Editing a nanobody against a Coriobacteriia oxidoreductase

The target is an oxidoreductase from Coriobacteriia, possibly a single domain of it: MADQKYALLVDYTYFSGNHAAEIACKEELGLPLDQFGIKEVEVGPFRKAEGSDGDAWEWFYIPCPTSIFSEHWGTGGDKAGQRPLAVQVEESASMYYGTLEEMQAKMAEFDRPMVLFQL

The starting binder is a nanobody, numbered sequentially along its chain: QVQLQESGGGLVQAGGSLRLSCAASGSIFDSYTIGWYRQAPGKQRELVAAIANYGALYYANSVKGRFTISRDNAANTVYLQMNSLKPEDTAVYYCNVGERVSEIYVEDYWGQGTQVTVSS

In silico complex, binder last:
């Protein structure tokens, strides 16, 4: 059964926001200027603090995989299981790629909040 | 308006598993953030897990690797799979749906809660 699920794990604490991941993915896939595999976007809202008060909402500005990225690196994609260039060019603590199970385990290793994208 | 109904809570031994469900009576859109919160006696309500726009998943440090949030858009339902349960997971679990209505405001909706009790 070729149903292996994959994920991109993002540590927004150290994310630089310099568009390097966007550019790297465009180069790797040969995308036109108006298409993105990785797009830097706002994700949220998350209510992080004392949930009953409604006053601790948070949004993260982070590299988000598009459907193009998922088609290549998700289940059944031609690059499934291969390390994306976008992951290589970000600093080692900001982006990770692997199976869903591996990324959930890696997320648990960190003592800080992270965002998981299931591809 | 969205009305939320939690289910799936109960009594379970430490190390066991439970699956919570949050069924919505109104439409929930991919732009909404849906989260599970819990409140133990004498403690403040805390975020446990969320699924947000773009399918982004968030987990509190205390549950990472043990809990999994998922969404079935066709069923208008969000799930929380809780594995390797510990007594400190004992709490009332609440479902919340949040919609950003402006740059700084969120309109949200809460369920009534479901009790999870983990015995040692």
């Amino acid at each position: 059964m070729a149903d292996q699920k994959y994920a991109l794990l993002v540590d927004y604490t150290y994310f630089s926001g310099n568009h390097a991941a966007e550019i790297a993915c465009k180069e790797e896939l040969g995308l036109p200027l108006d298409q993105f595999g990785i797009k830097e976007v706002e994700v949220g809202p998350f209510r992080k603090a004392e949930g009953s008060d409604g006053d601790a909402w948070e949004w993260f500005y982070i590299p988000c995989p598009t459907s193009i990225f998922s088609e290549h690196w998700g289940t059944g994609g031609d690059k499934a299981g291969q390390r994306p260039l976008a992951v290589q060019v970000e600093e080692s603590a900001s982006m990770y790629y692997g199976t869903l199970e591996e990324m959930q385990a890696k997320m648990a290793e960190f003592d800080r909040p992270m965002v998981l994208f299931q591809l | 308006q969205v009305q939320l109904q939690e289910s799936g809570g109960g009594l379970v031994q430490a190390g066991g598993s439970l699956r919570l469900s949050c069924a919505a009576s109104g439409s929930i859109f991919d732009s909404y953030t849906i989260g599970w919160y819990r409140q133990a006696p004498g403690k403040q309500r805390e975020l446990v897990a969320a699924i947000a726009n773009y399918g982004a998943l968030y987990y509190a440090n205390s549950v990472k690797g043990r809990f999994t949030i998922s969404r079935d858009n066709a069923a208008n339902t969000v799930y929380l799979q809780m594995n390797s349960l510990k007594p400190e997971d004992t709490a009332v679990y609440y479902c919340n749906v949040g919609e950003r209505v402006s740059e700084i405001y969120v309109e949200d909706y809460w369920g009534q809660g479901t009790q999870v009790t983990v015995s040692s």

All structures and outcomes here come from computed predictions rather than from measurements.

It seems from the prediction that Val106 to Ile, when placed in the starting binder, is very unfavorable to binding. In CDR3, Val106 nestles against the target's Pro45, Trp57 and Trp59. The variant cannot be placed reliably on the target, so its contacts are unknown, but this site may have no room for an extra carbon.

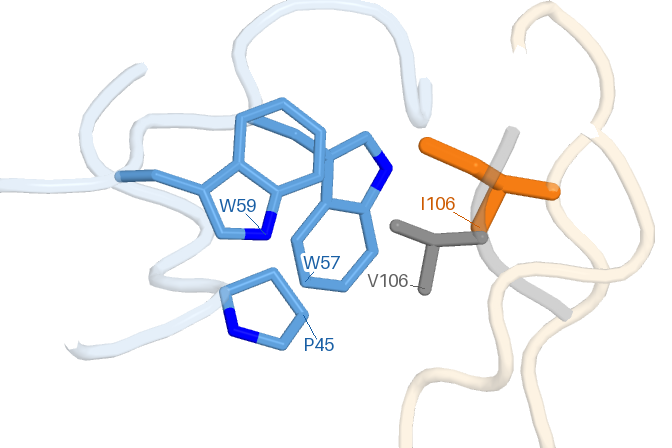
Val106 to Ile is overlaid on the earlier pose beside Pro45, Trp57 and Trp59, with the old side chain gray, the new one orange and target residues blue. Here and below, any dashes link polar atoms that lie close in one sampled model; some don't hold up in repeat predictions, and the text doesn't count them.

With Gly98 to Ala, the binder is predicted to bind the target more tightly. Glycine at this CDR3 position makes no lasting contact, whereas alanine reaches the target's Trp57, and the binder's Thr33 gains packing against the target's Phe46. The methyl group probably fills a small gap and may steady the loop. This variant becomes the running best.

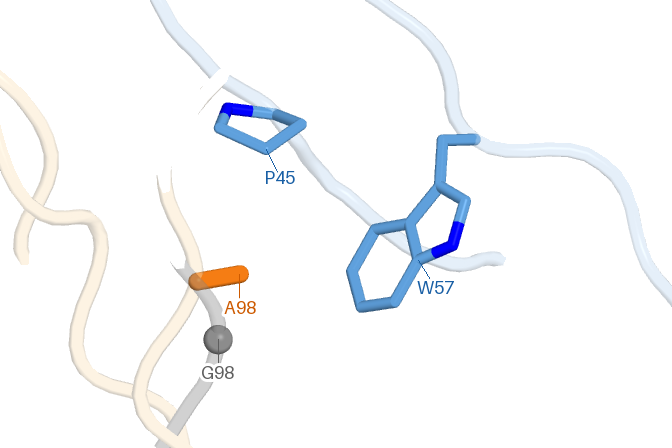
Gly98 to Ala is shown with the target's Pro45 and Trp57.

Thr33 to Ser, Glu99 to Leu and Arg100 to Phe vs. the running best: a large advantage in predicted binding to the running best. Thr33, in CDR1, hydrogen-bonds to the target backbone at Gly44 and Pro45. In CDR3, Glu99 only grazes Pro45, while Arg100 forms a salt bridge with the target's Glu42 and lies against Trp59. Phenylalanine cannot make that bridge, but no dependable pose emerges and the edits cannot be judged separately.

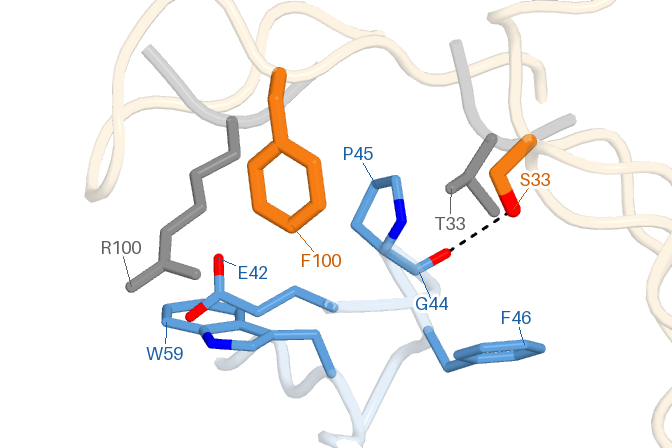
Arg100 to Phe and Thr33 to Ser appear with the target's Glu42, Gly44, Pro45, Phe46 and Trp59.

Ala56 to Phe, Arg100 to Trp and Asp108 to Met in the binder: likely a far poorer binder than the running best, by prediction. Ala56, in CDR2, rests on the target's Phe117, and Asp108, in CDR3, on Trp57. The variant's placement is uncertain. It adds bulk and removes two charges, including the partner of the target's Glu42, and either change could be responsible.

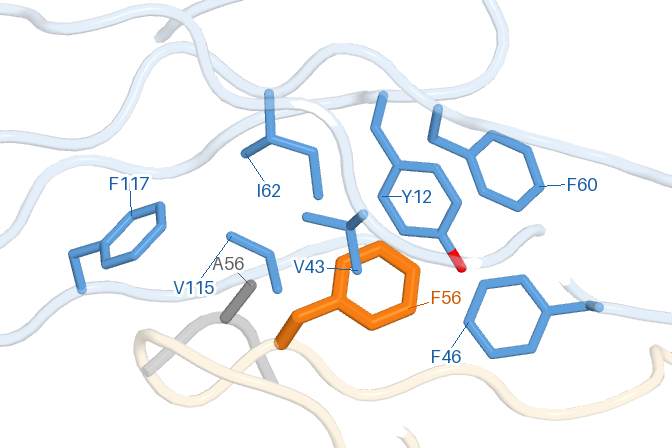
Ala56 to Phe is shown among target residues including Val43, Phe46 and Phe117.

As a variant of the running best, Thr33 to Leu is a much weaker predicted binder. Leucine lies against the target's Gly44, Pro45 and Phe46, but the hydrogen bonds to the first two disappear, and the binder's Ala50 loses touch with Phe46. Exposed backbone needs a polar partner, which suggests that threonine's hydroxyl is worth more here than extra hydrocarbon.

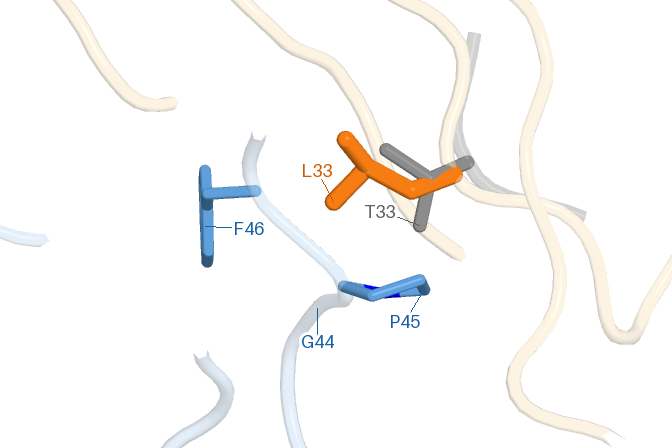
Thr33 to Leu is shown against the target's Gly44, Pro45 and Phe46.

It seems that Ala98 to Val, when placed in the running best, is strongly unfavorable to predicted binding. Valine keeps the contact with the target's Trp57 and adds Pro45. Elsewhere, however, the binder's Tyr37 loses its hydrogen bond to the Arg47 backbone, its Leu47 leaves Phe46, and its Tyr54 leaves Cys64. A gap that suits one methyl group is probably too tight for a branched side chain.

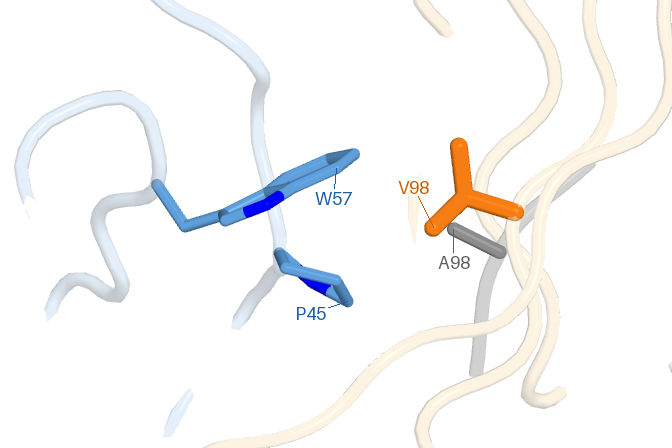
Ala98 to Val appears beside the target's Pro45 and Trp57.

With Gly55 to Tyr and Arg100 to Phe, the modelled binder appears to bind much less tightly. Tyr55, like the CDR2 glycine it replaces, only brushes the target's Leu116 and Phe117. Phe100 lies against Gly44, Pro45 and Trp59 but gives up the Glu42 salt bridge, and the binder's Val106 loses Trp59. The missing charge is a plausible cause, although replacing a flexible glycine could also strain CDR2.

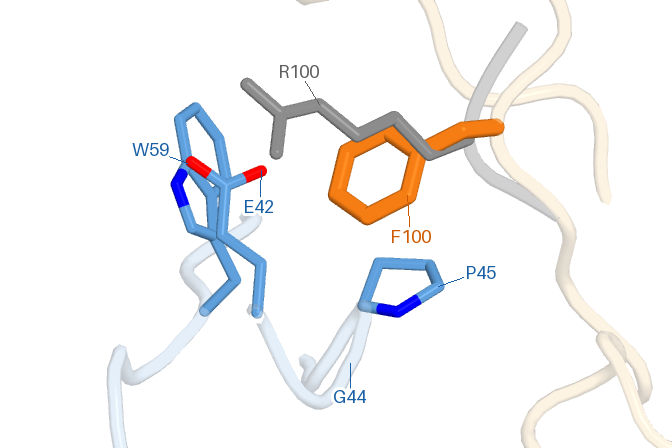
Arg100 to Phe is drawn with the target's Glu42, Gly44, Pro45 and Trp59.

Ile104 to Ser vs. the running best: about a tie in predicted binding. Neither side chain at this CDR3 position holds a contact with the target, which may explain why a hydrophobic residue and a small polar one are interchangeable. The running best stays as it is.

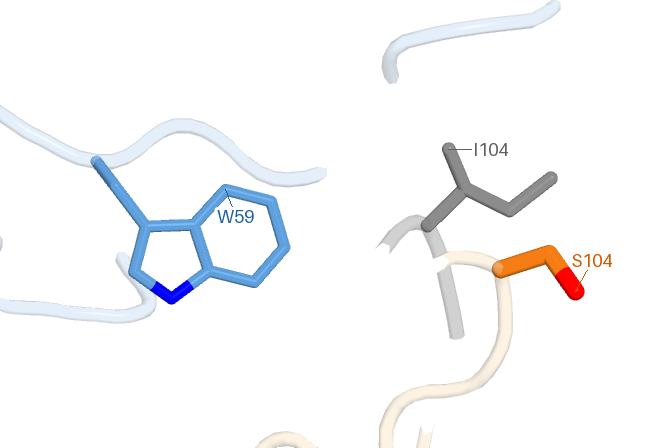
Ile104 to Ser is shown with the target's Trp59.

Asn96 to Thr in the binder: predicted to be a far poorer binder than the running best. Asn96, at the base of CDR3, only skims the target's Trp57, and threonine makes no stable contact. So small a difference does not explain the result. Asparagine may help support the shape of the loop.

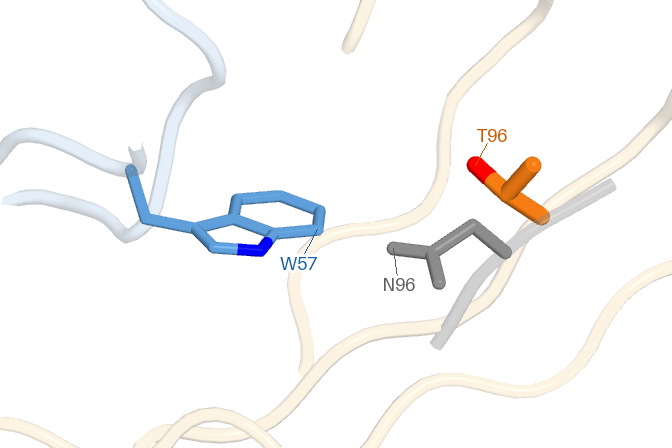
Asn96 to Thr is shown with the target's Trp57.

As a variant of the running best, Arg100 to Ile with Asp108 to Tyr is expected to be a much weaker binder. Isoleucine cannot pair with the target's Glu42, and tyrosine puts a large ring where a short acid met Trp57. Without a trustworthy pose, the damage cannot be assigned to either edit.

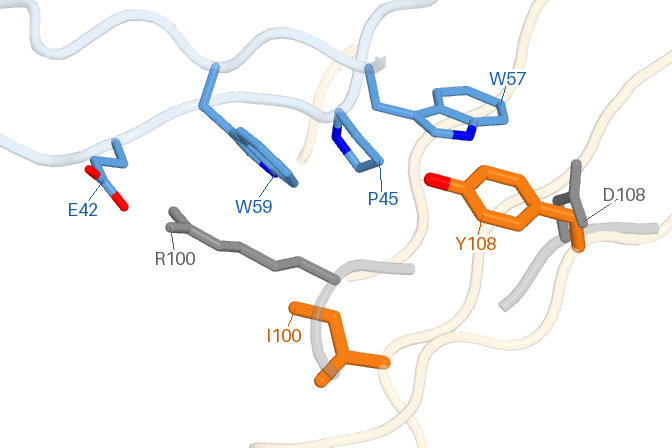
Arg100 to Ile and Asp108 to Tyr are overlaid on the earlier pose with the target's Glu42, Pro45, Trp57 and Trp59.

It seems that Asn53 to Arg, Arg100 to Leu and Val106 to Pro are together very unfavorable to predicted binding. Asn53, in CDR2, hydrogen-bonds to the target backbone at Glu42 and Gly44, whereas arginine makes only glancing contact. Leu100 meets Pro45 and Trp59 without a salt bridge, and Pro106 keeps valine's three partners. The binder's Leu47 and Tyr58 also lose the target's Phe46. Preserved packing in CDR3 apparently cannot offset these combined losses.

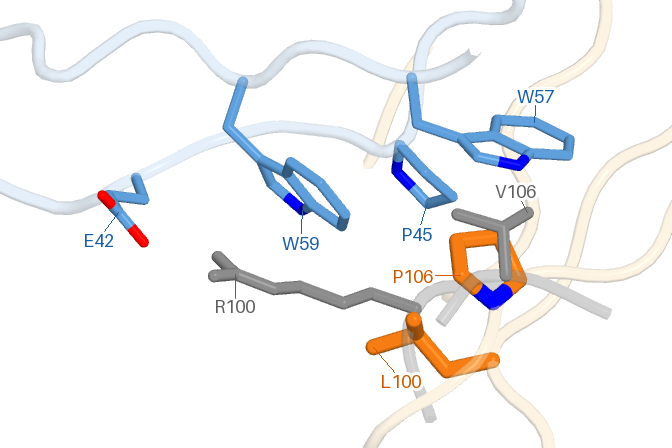
Val106 to Pro and Arg100 to Leu appear with the target's Glu42, Pro45, Trp57 and Trp59.

With Asp108 to Leu, the binder is predicted to bind far less tightly, and its position on the target becomes uncertain. Aspartate's contact with the target's Trp57 might seem to invite a hydrophobic replacement. In the starting design, however, it also forms a salt bridge with the target's Arg47, so negative charge may still matter here.

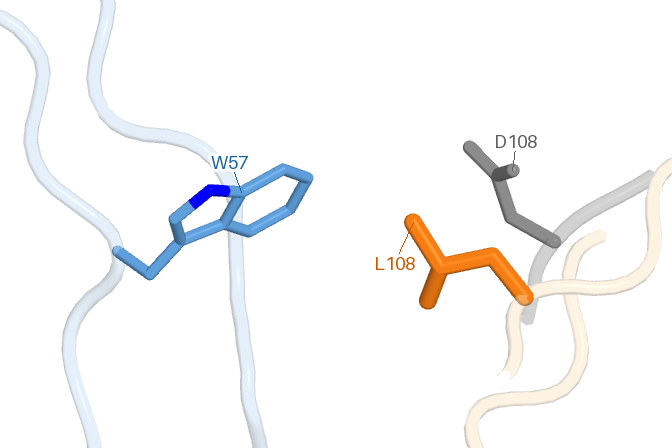
Asp108 to Leu is drawn beside the target's Trp57.

Tyr54 to Ala and Tyr59 to Leu vs. the running best: advantage to the running best in predicted binding. Both edits shrink CDR2 side chains. Ala54 keeps the target's Cys64 but loses Val41, and Leu59 scarcely reaches Met107, the helix residue that tyrosine leans on. Thinner packing at either site could account for the decline.

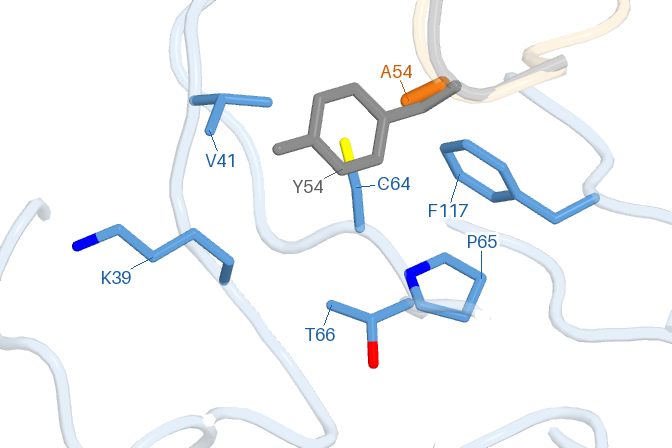
Tyr54 to Ala is shown with target residues including Val41, Cys64 and Phe117.

Arg100 to Tyr in the binder: likely a poorer binder than the running best, according to the prediction. Tyrosine lies against the target's Pro45 and Trp59 and hydrogen-bonds to the latter, but the Glu42 salt bridge is gone. The binder's Tyr37 also loses its bond to the Arg47 backbone, and its Asn53 leaves Val43. This lone edit suggests that an aromatic ring cannot fully replace arginine's charge.

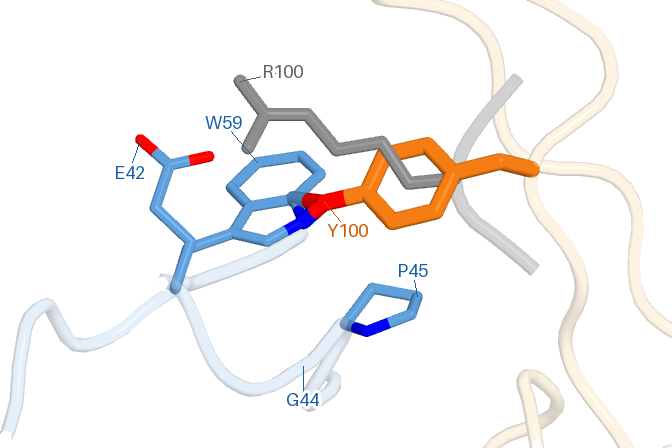
Arg100 to Tyr appears with the target's Glu42, Gly44, Pro45 and Trp59.

As a variant of the running best, Asn53 to Leu with Tyr58 to Phe is predicted to bind about equally well. Leu53 gives up asparagine's backbone hydrogen bonds, and the binder's Thr33 loses its bond to Pro45. Meanwhile CDR2 position 58 goes from touching the target's Phe46 and Pro113 to sitting among Tyr12, Val43, Phe46, Phe60 and Val115. Better hydrophobic burial may offset the lost bonds. Neither edit is kept.

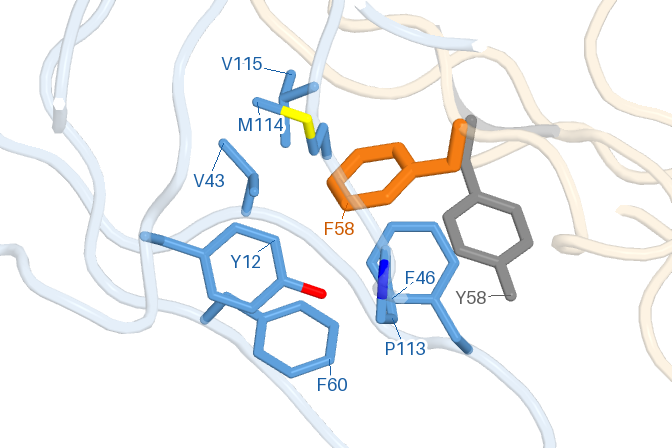
Tyr58 to Phe is shown among target residues including Tyr12, Val43, Phe46, Phe60 and Val115.

It seems that Tyr58 to Leu with Ile104 to Ser, when placed in the running best, is favorable to predicted binding. Leu58 keeps the target's Phe46 but drops Pro113, the binder's Leu47 leaves Phe46, and Ser104 stays out of contact. Since the serine alone makes little difference, leucine is the likelier cause. The contacts do not explain the gain, though this hydrophobic patch may prefer a side chain without a hydroxyl. Both edits carry forward.

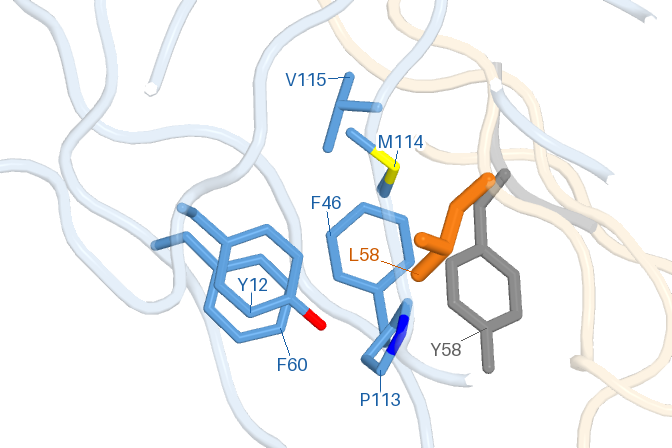
Tyr58 to Leu is drawn with target residues including Phe46, Pro113 and Val115.

With Asn96 to Ile and Arg100 to His, the binder appears in the model to bind much less tightly. Ile96 holds no target contact. His100 meets Pro45 and Trp59 but offers the target's Glu42 only a hydrogen bond in place of a salt bridge. Other contacts shift, bringing the binder's Arg45 near the like-charged Arg47 of the target. Given the earlier variants at both positions, either edit could contribute.

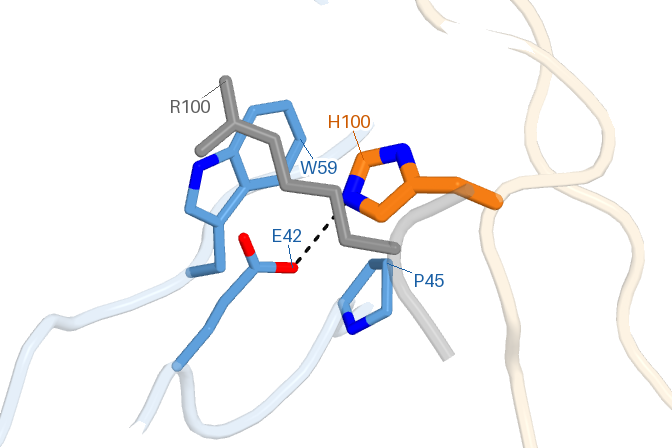
Arg100 to His is shown with the target's Glu42, Pro45 and Trp59, with the earlier binder overlaid on the new pose.

Ile34 to Leu, Tyr54 to Glu and Asp108 to Glu vs. the running best: advantage to the variant in predicted binding. Position 34, in CDR1, has no lasting target contact with either residue. Glu54 keeps the target's Val41 and Cys64 and adds Val43. Glu108 trades packing on Trp57 for a salt bridge with the target's Arg47, plausibly through its longer reach. The binder's Tyr37 now hydrogen-bonds to that arginine's side chain instead of its backbone. No single edit can be credited, and all three are kept.

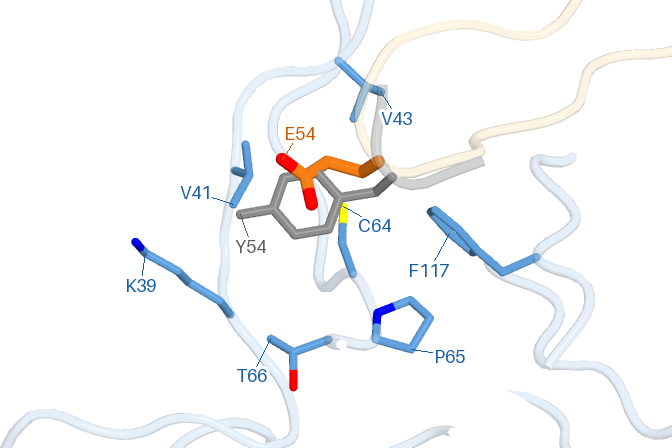
Tyr54 to Glu is shown with target residues including Lys39, Val41, Val43 and Cys64.

This variant is the overall best, with a confidently modelled interface and far better predicted binding than the start. It carries Ile34 to Leu, Tyr54 to Glu, Tyr58 to Leu, Gly98 to Ala, Ile104 to Ser and Asp108 to Glu.

Its sequence is: QVQLQESGGGLVQAGGSLRLSCAASGSIFDSYTLGWYRQAPGKQRELVAAIANEGALLYANSVKGRFTISRDNAANTVYLQMNSLKPEDTAVYYCNVAERVSESYVEEYWGQGTQVTVSS

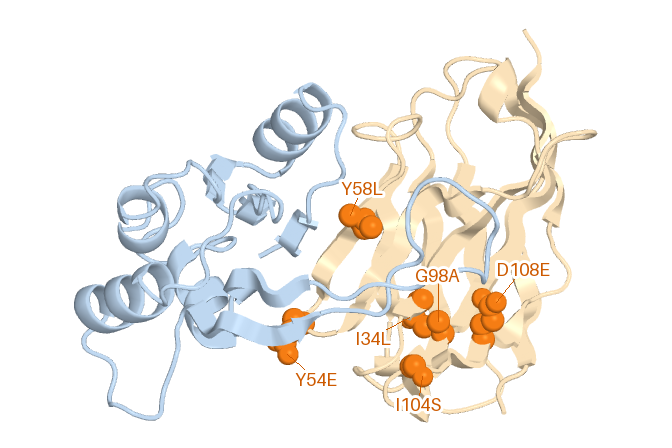
The final complex has the target in pale blue and the binder in pale orange, with side chains that differ from the start as orange spheres.

The predictions favor a binder with charged partners for the target's Glu42 and Arg47, supplied by Arg100 and an acid at 108, and closely fitted packing between them. Against the target's Pro45, Trp57 and Trp59, they favor alanine at binder position 98 and valine at 106. They also favor Thr33 for hydrogen bonding to the target backbone, a role Asn53 shares with less evidence that it is essential.

In CDR2, the target's Phe46 appears to suit a nonpolar residue at 58, preferably leucine. Position 54 seems to want enough length to reach the target's Val41, without needing a ring. Binder residues Leu57, Tyr59 and Lys64 complete the modelled interface at the target's Leu116 and Met107, though none is tested alone, and position 104 tolerates serine.

The predictions argue against enlarging Ala98 or Val106, replacing Asn96 with a branched residue, and trading the hydroxyl of Thr33 or the charges at 100 and 108 for hydrophobic bulk.